The starting design is an 88-residue minibinder that finds no well-defined position on its target, a Knr4/Smi1-like domain-containing protein from Bacilli. All structures here are models, and the effects on binding are computed estimates that have not been tested experimentally.

Target sequence: MEYKNTIITPLPDEQLLNEEEKIWRVSLPASAKEFFKQYSGLIPKKNIFSGKLPQDQERIIERFLCILHDTQNHTLGMYDIDVILTQLDERLLYSEDILGVELLPVAALFGGDFVCLDYSQRRENPSVCIWHHESSYELNPFTTFITDTFEDFLGMLYSEDDTANS

Starting design: MGKVKVYQKGLGEPVPLSEDFVRLLIGDNIDIRDVDYVRLLFAKDEDGRNVLLVRVYFKNRRRAVSIRITNEEEVMEFYEEILEEHRR

Computed backbone of the complex, before any changes:
């Protein structure tokens, strides 16, 4: 499988994922936990997706984010989810009254936007959205819906080779 | 004097640190009495410099506040101090 040369290692274990769930105050879907345990930081070959609305254009994943024990001593530590959360800060929050994460970034898109797990309505079973950096402000994030689950999102991905088949 | 739980990513259990020490991390603009716990991330910025990212969680369900400490000497002093406290 061509994924091994494009992931960010070391991969998170179950203990680290449980620590993150406690701090983020969310429940990660099983599909997301399995994804990060195998493909943390992946640059996917199938990197294109399209939203479901007529005005949505194709978007291209730069790479999935990673979950690292040690971000300081890692050359790709800037792709750690907690580093991204801290850099974007209040631009990922709708309300002062919510403890924990409302929008959890999981993939960087070219151009500076992120694919996020959307926990704004519930602490488990998040939907998937695009967070738009140019239109998001502190306590006023702007998102567009992609799909109902992370598993469905992964299934939406394609490459130019897929669209150019014979 | 009270203690504040401080989490460092990947180390599991939080370290209870004095309010005086936590004030050095979070500054004077945050009332320490409102703080539930603090999370620390030691990281590199875009230029490869050491930074300390501090995320402050509040008792009253307010959103977390993020603080970036970019003075590298200060970052490394905090790093060493927290390692020392964690060993206790």
């Amino acid at each position: 499988m061509e994924y091994k040369n494009t992931i960010i290692t070391p991969l998170p274990d179950e203990q680290l994922l449980n620590e993150e769930e406690k701090i983020w105050r969310v429940s990660l879907p099983a599909s997301a936990k399995e994804f990060f345990k195998q493909y943390s930081g992946l640059i996917p070959k199938k990197n294109i997706f399209s939203g479901k609305l007529p005005q949505d254009q194709e978007r291209i994943i730069e790479r999935f984010l990673c979950i690292l024990h040690d971000t300081q001593n890692h050359t790709l530590g800037m792709y750690d989810i907690d580093v991204i959360l801290t850099q974007l800060d209040e631009r990922l929050l709708y309300s002062e009254d919510i403890l924990g994460v409302e929008l959890l970034p999981v993939a960087a898109l070219f151009g500076g936007d992120f694919v996020c797990l959307d926990y704004s309505q519930r602490r488990e079973n998040p939907s998937v959205c695009i967070w738009h950096h140019e239109s998001s402000y502190e306590l006023n994030p702007f998102t567009t819906f992609i799909t109902d689950t992370f598993e469905d999102f992964l299934g939406m991905l394609y490459s130019e080779d897929d669209t150019a088949n014979s | 004097m009270g203690k504040v739980k401080v989490y460092q990513k990947g180390l599991g259990e939080p370290v209870p640190l004095s309010e005086d020490f936590v004030r050095l991390l979070i500054g004077d603009n945050i009332d320490i009495r409102d703080v539930d716990y603090v999370r620390l991330l030691f990281a590199k910025d875009e230029d490869g410099r050491n930074v300390l990212l501090v995320r402050v969680y509040f008792k009253n369900r307010r959103r977390a506040v993020s603080i970036r400490i970019t003075n590298e000497e200060e970052v490394m002093e905090f790093y060493e101090e927290i390692l020392e406290e964690h060993r206790r």

Problem: The binder's L41, in strand 3, and A64, in a loop, have no reliable contacts yet. Statement: L41→I with A64→P would impair recognition of the target. True?

Solution: Not true; predicted recognition improves greatly, and this design becomes the current lead. I41 packs against target D82, and P64 against target I98 and G100. Branched isoleucine suits a strand and proline stiffens a loop, so either or both may help settle the binder.

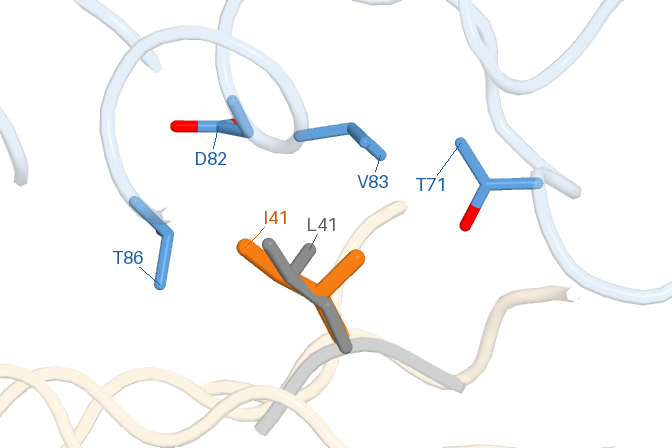
L41→I beside target T71, D82, V83 and T86, with the old side chain gray, the new one orange and target residues blue. Dashes in these pictures mark polar contacts in a single prediction; the text goes by what most predictions agree on, which may be fewer bonds.

Problem: The binder's loop residue K9 forms salt bridges with target E20, D80 and D82, while Y57 in strand 4 rests on target I23 and R25. Are K9→G and Y57→M together likely to hurt the interaction?

Solution: Yes, they likely hurt it badly, and the model no longer places the binder reliably. Losing the charge, the aromatic ring or both could be responsible.

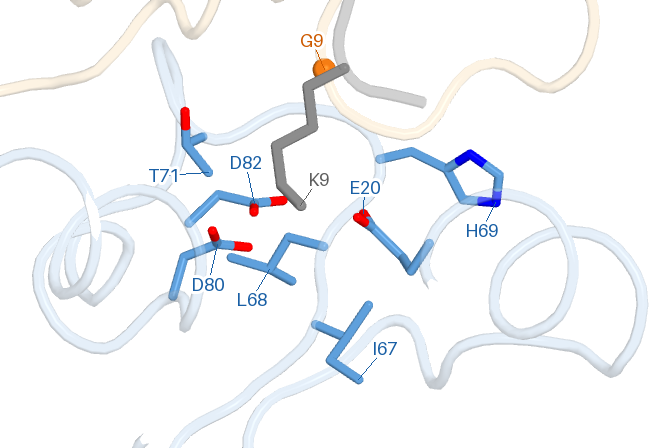
K9→G with target E20, L68, D80 and D82.

Problem: The binder's K9 also hydrogen-bonds to the backbone of target L68. Predict the outcome of K9→H alone on complex formation.

Solution: Complex formation is predicted to be disfavoured. H9 keeps that bond and hydrogen-bonds to target D80, but all three salt bridges disappear. Shorter and mostly neutral, histidine probably cannot satisfy this acidic cluster.

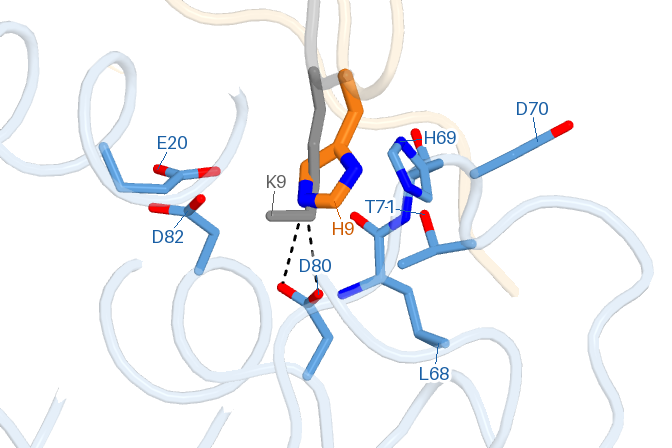
K9→H with target E20, L68, D80 and D82.

Problem: The binder's Q8, in strand 1, grazes target E19, and L53, in strand 4, lies against target V83 and T86. Statement: Q8→D with L53→F would impair recognition. True?

Solution: True, predicted recognition is severely impaired. D8 makes no lasting contact, and F53 trades target V83 for Q87. The ring may be too bulky, or the added negative charge unwelcome near an acidic surface.

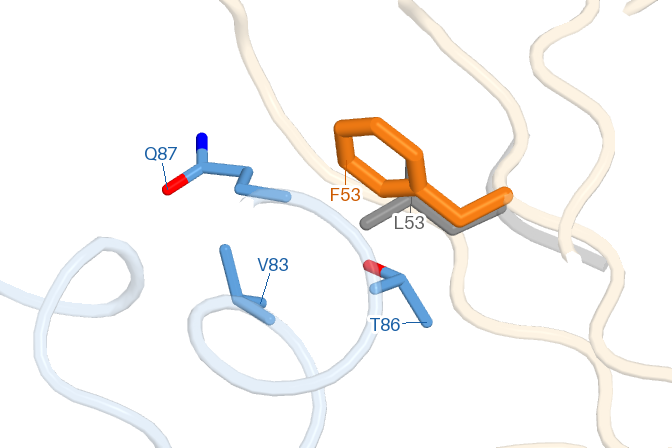
L53→F with target V83, T86 and Q87.

Problem: The binder's R39, in strand 3, pairs with target E19, E20 and D82, and P64 sits on target I98 and G100. Could you say whether R39→G with P64→F is likely to hurt the interaction?

Solution: Yes, it likely does great harm, leaving no dependable binding position. Glycine removes a charged anchor and phenylalanine replaces a compact, rigid residue, but their effects cannot be separated.

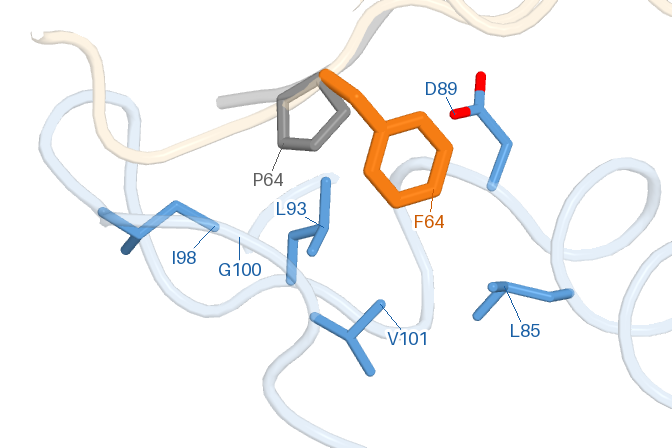
P64→F, laid onto the earlier design's pose, with target L93, I98 and G100.

Problem: The binder's loop residue R63 lies along target L93 and I98 and forms salt bridges with target E90 and E96; Q8 only brushes target E19. Predict the outcome of Q8→M with R63→M.

Solution: Complex formation is predicted to be strongly disfavoured. M63 keeps the packing and reaches target L139 but loses both salt bridges, while M8 has no steady partner. The missing charge is a plausible cause, though Q8→M may contribute.

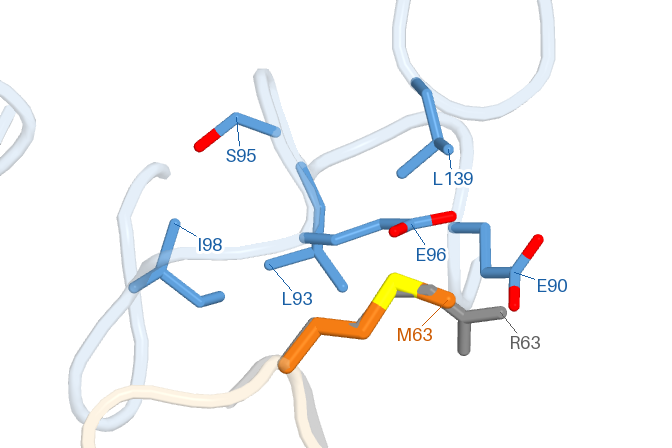
R63→M with target E90, L93, E96, I98 and L139.

Problem: The binder's K44, in strand 3, touches target Q72, and S66, in strand 5, hydrogen-bonds to target D89. Statement: K44→R with S66→R would impair recognition. True?

Solution: True, predicted recognition falls sharply and the binder's placement becomes uncertain. Arginine may not fit where little serine meets the target, although either substitution could be responsible.

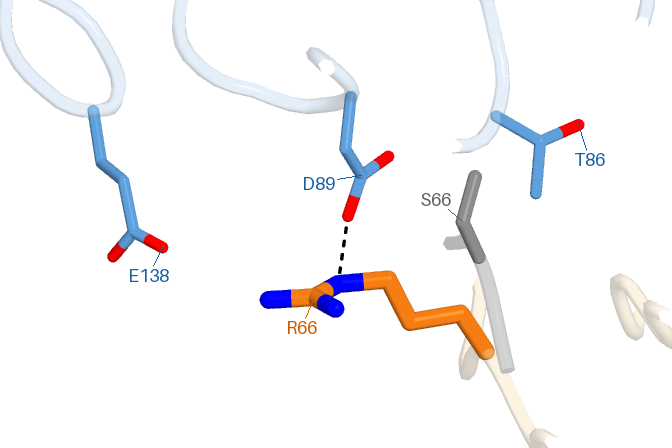
S66→R with target T86, D89 and E138.

Problem: The ring of binder Y57 covers target I23 and R25. Is Y57→L likely to hurt the interaction?

Solution: Yes, the predicted damage is large. L57 hardly reaches either residue, and binder Y37 loses its hydrogen bond to the target I23 backbone and its packing against target R25. The broad ring appears to support this whole patch.

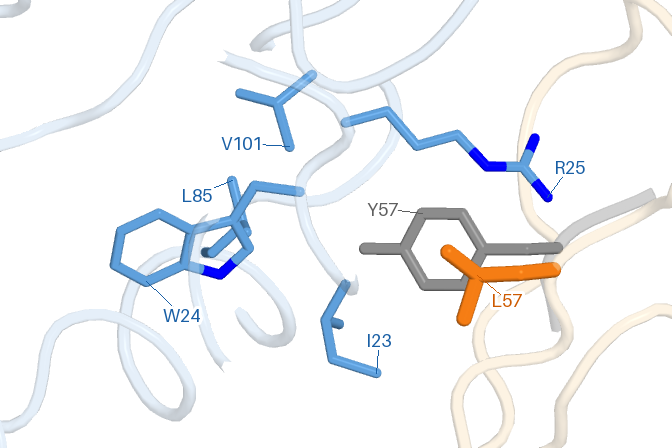
Y57→L with target I23, W24 and R25.

Problem: The binder's A43, in strand 3, only skims target T71, Q72 and V83. Predict the outcome of A43→I.

Solution: Complex formation is predicted to be favoured, and this design becomes the current lead. I43 packs against target V83, probably filling space that alanine leaves empty. Binder S66 and Y79 gain contacts with target T86 and Q72, respectively. Some others vanish, including binder R39's salt bridge to target E19, which therefore seems dispensable.

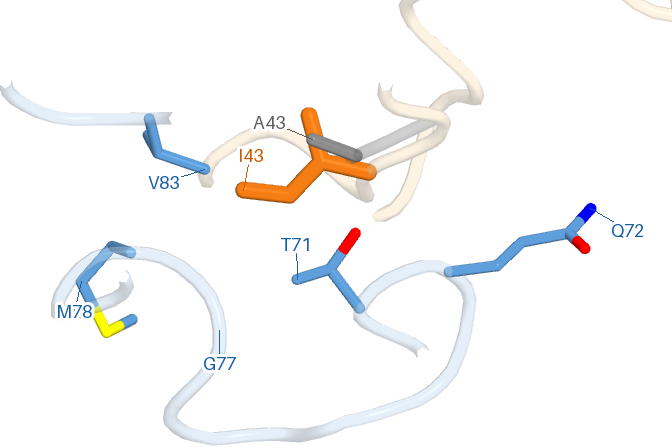
A43→I with target T71, Q72 and V83.

Problem: The binder's F42, in strand 3, hydrogen-bonds through its backbone to target T71 and Q72 and packs against the latter. Statement: F42→Y would impair recognition. True?

Solution: Not true; predicted recognition stays steady, and the current lead stands. Y42 makes the same contacts, presumably because the extra hydroxyl leaves the backbone and ring undisturbed.

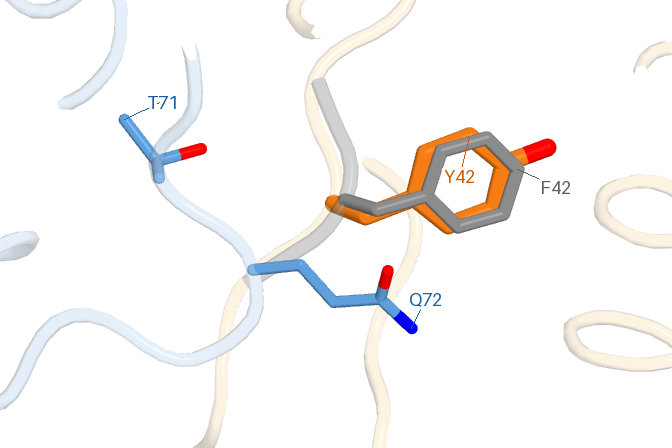
F42→Y with target T71 and Q72.

Problem: Neither binder E13, in a loop, nor L83, in helix 2, has a steady target contact. Would E13→S with L83→I hurt the interaction?

Solution: No, the interaction probably stays the same, so neither is kept. Both new residues also stay clear of the target, which likely explains the indifference.

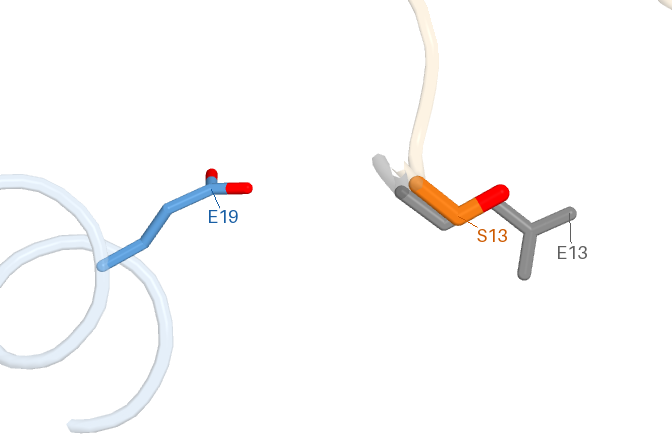
E13→S with target E19.

Problem: The binder's loop residue G12 grazes target Q15, E19 and H69, while R63 pairs with target E90 and E96. Predict the outcome of G12→D with R63→K.

Solution: Complex formation is predicted to be favoured, and both substitutions enter the current lead. D12 just brushes target H69. K63 loses the salt bridge to target E96 but keeps the one to E90 and adds packing against L139. Lysine may offer methionine's fit while retaining a charge, though the gain could also come from D12.

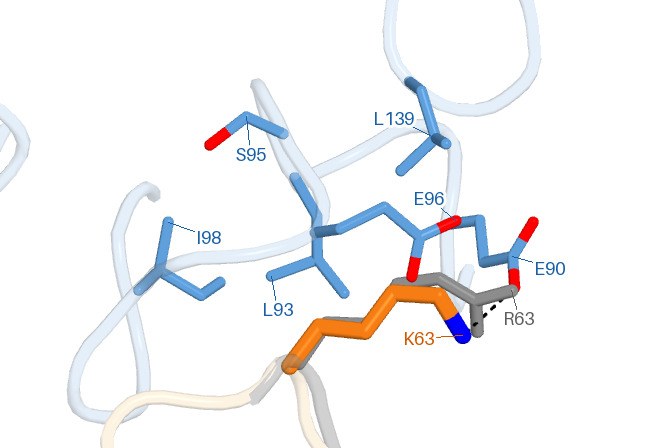
R63→K with target E90, L93, E96, I98 and L139.

Problem: Binder Q8 now has no lasting target contact, and F42 still holds target T71 and Q72. Statement: Q8→K with F42→Y would impair recognition. True?

Solution: Not true; predicted recognition is essentially unchanged, and the pair is not adopted. K8 finds no partner and Y42 repeats phenylalanine's contacts, so the target probably sees little difference.

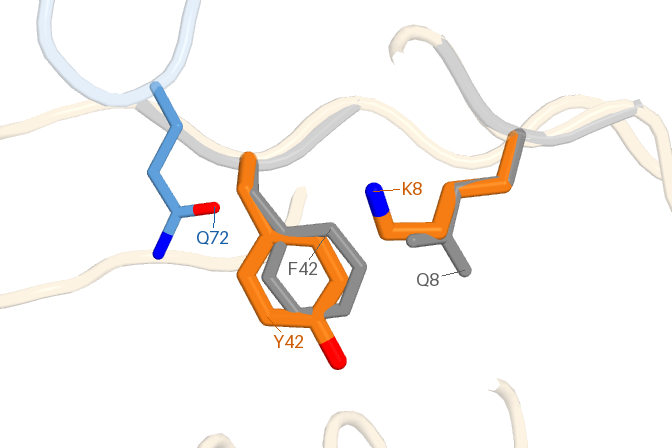
F42→Y and Q8→K with target Q72.

Problem: The binder's loop residue L11 lightly touches target H69. Might L11→Y hurt the interaction?

Solution: No, it probably stays the same, and leucine remains. Y11 gains a hydrogen bond from its backbone to target H69, apparently too little to matter.

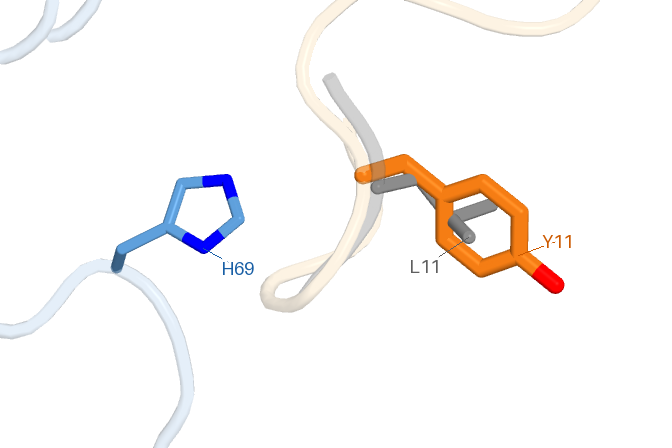
L11→Y with target H69.

Problem: In the current lead, binder R39 forms salt bridges with target E20 and D82 and leans on target I23. Predict the outcome of R39→K.

Solution: It is predicted to leave complex formation unaffected, and arginine stays. K39 preserves all these contacts, suggesting that either long, positive side chain will serve.

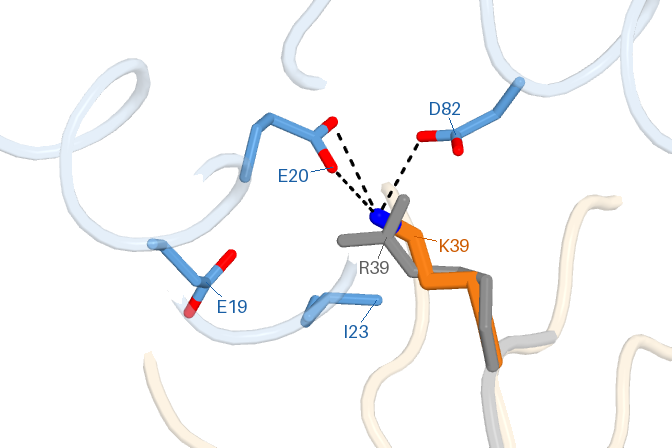
R39→K with target E19, E20, I23 and D82.

Problem: The binder's loop residue G10 hydrogen-bonds through its backbone to target H69. Statement: G10→R would impair recognition. True?

Solution: True, predicted recognition is impaired. R10 gains a salt bridge to target D70 and a hydrogen bond to target Q72, but part of the backbone bonding to H69 is lost. The loop may need a shape that glycine adopts most easily.

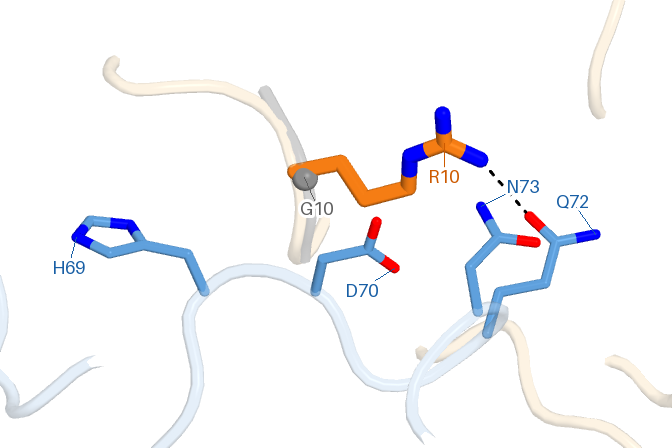
G10→R with target H69, D70, Q72 and N73.

Problem: Binder N50, in strand 4, is at the very edge of contact with target Q72. Is N50→D likely to hurt the interaction?

Solution: No, the interaction probably stays the same, and asparagine is retained. D50 is similar in size and equally peripheral, so its charge seems to count for little.

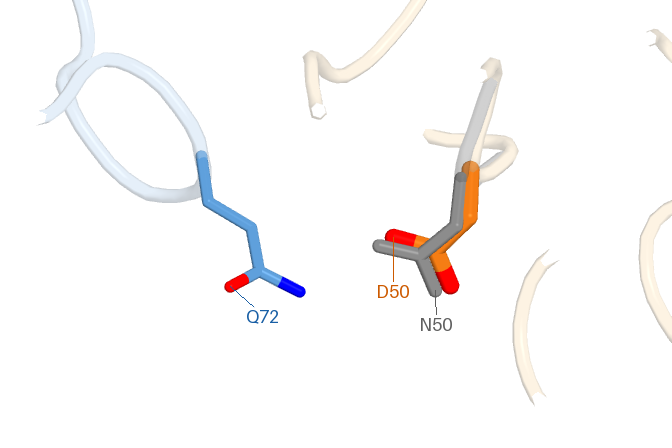
N50→D with target Q72.

Problem: Binder G10 bonds to target H69, and R39 to target E20 and D82. Predict the outcome of G10→A with R39→K.

Solution: Complex formation is predicted to be disfavoured. K39 keeps its salt bridges, while A10 loses the same backbone bond to target H69 as R10. Since R39→K alone is neutral, alanine is the likely cause, suggesting that even a methyl group disturbs this loop.

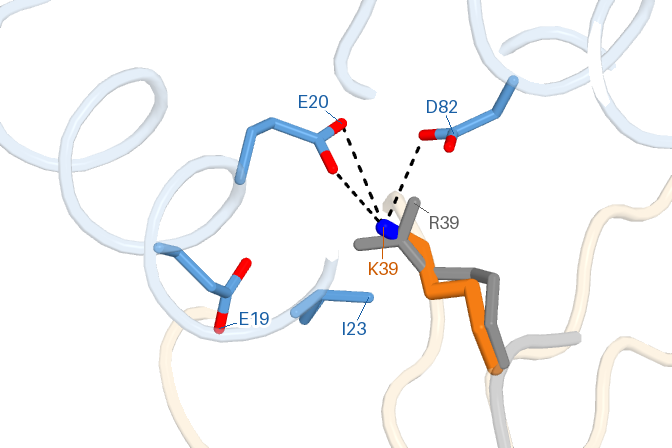
R39→K with target E19, E20, I23 and D82.

The best design overall carries G12→D, L41→I, A43→I, R63→K and A64→P. It has a confidently modelled interface and is predicted to bind far better than the starting design.

Final design: MGKVKVYQKGLDEPVPLSEDFVRLLIGDNIDIRDVDYVRLIFIKDEDGRNVLLVRVYFKNRRKPVSIRITNEEEVMEFYEEILEEHRR

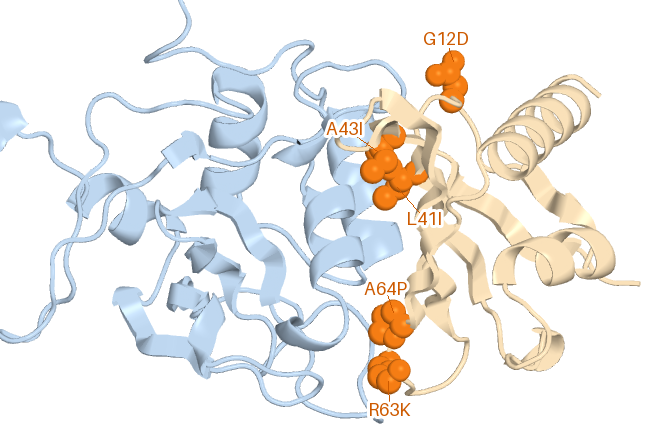
The whole final complex, with the target pale blue, the binder pale orange and side chains that differ from the start as orange spheres.

The predictions favour long, positive side chains facing the target's acidic patches: binder K9 at target E20, D80 and D82, arginine or lysine at binder position 39 against target E20 and D82, and binder K63 at target E90. They favour aliphatic packing around target V83, supplied by binder I41, I43 and L53, and the ring of binder Y57 beside Y37 on target I23. Backbone hydrogen bonds complete the interface, joining binder G10 to target H69, F42 or Y42 to target T71 and Q72, and the loop preceding P64 to target E96 and I98.

The clearest things to avoid are trading binder K9 for histidine, replacing Y57 with leucine and adding a side chain at position 10. Removing the charge at binder position 39 or 63, or adding bulk at 53, 64 or 66, also looks unfavourable, though those changes appear only in pairs.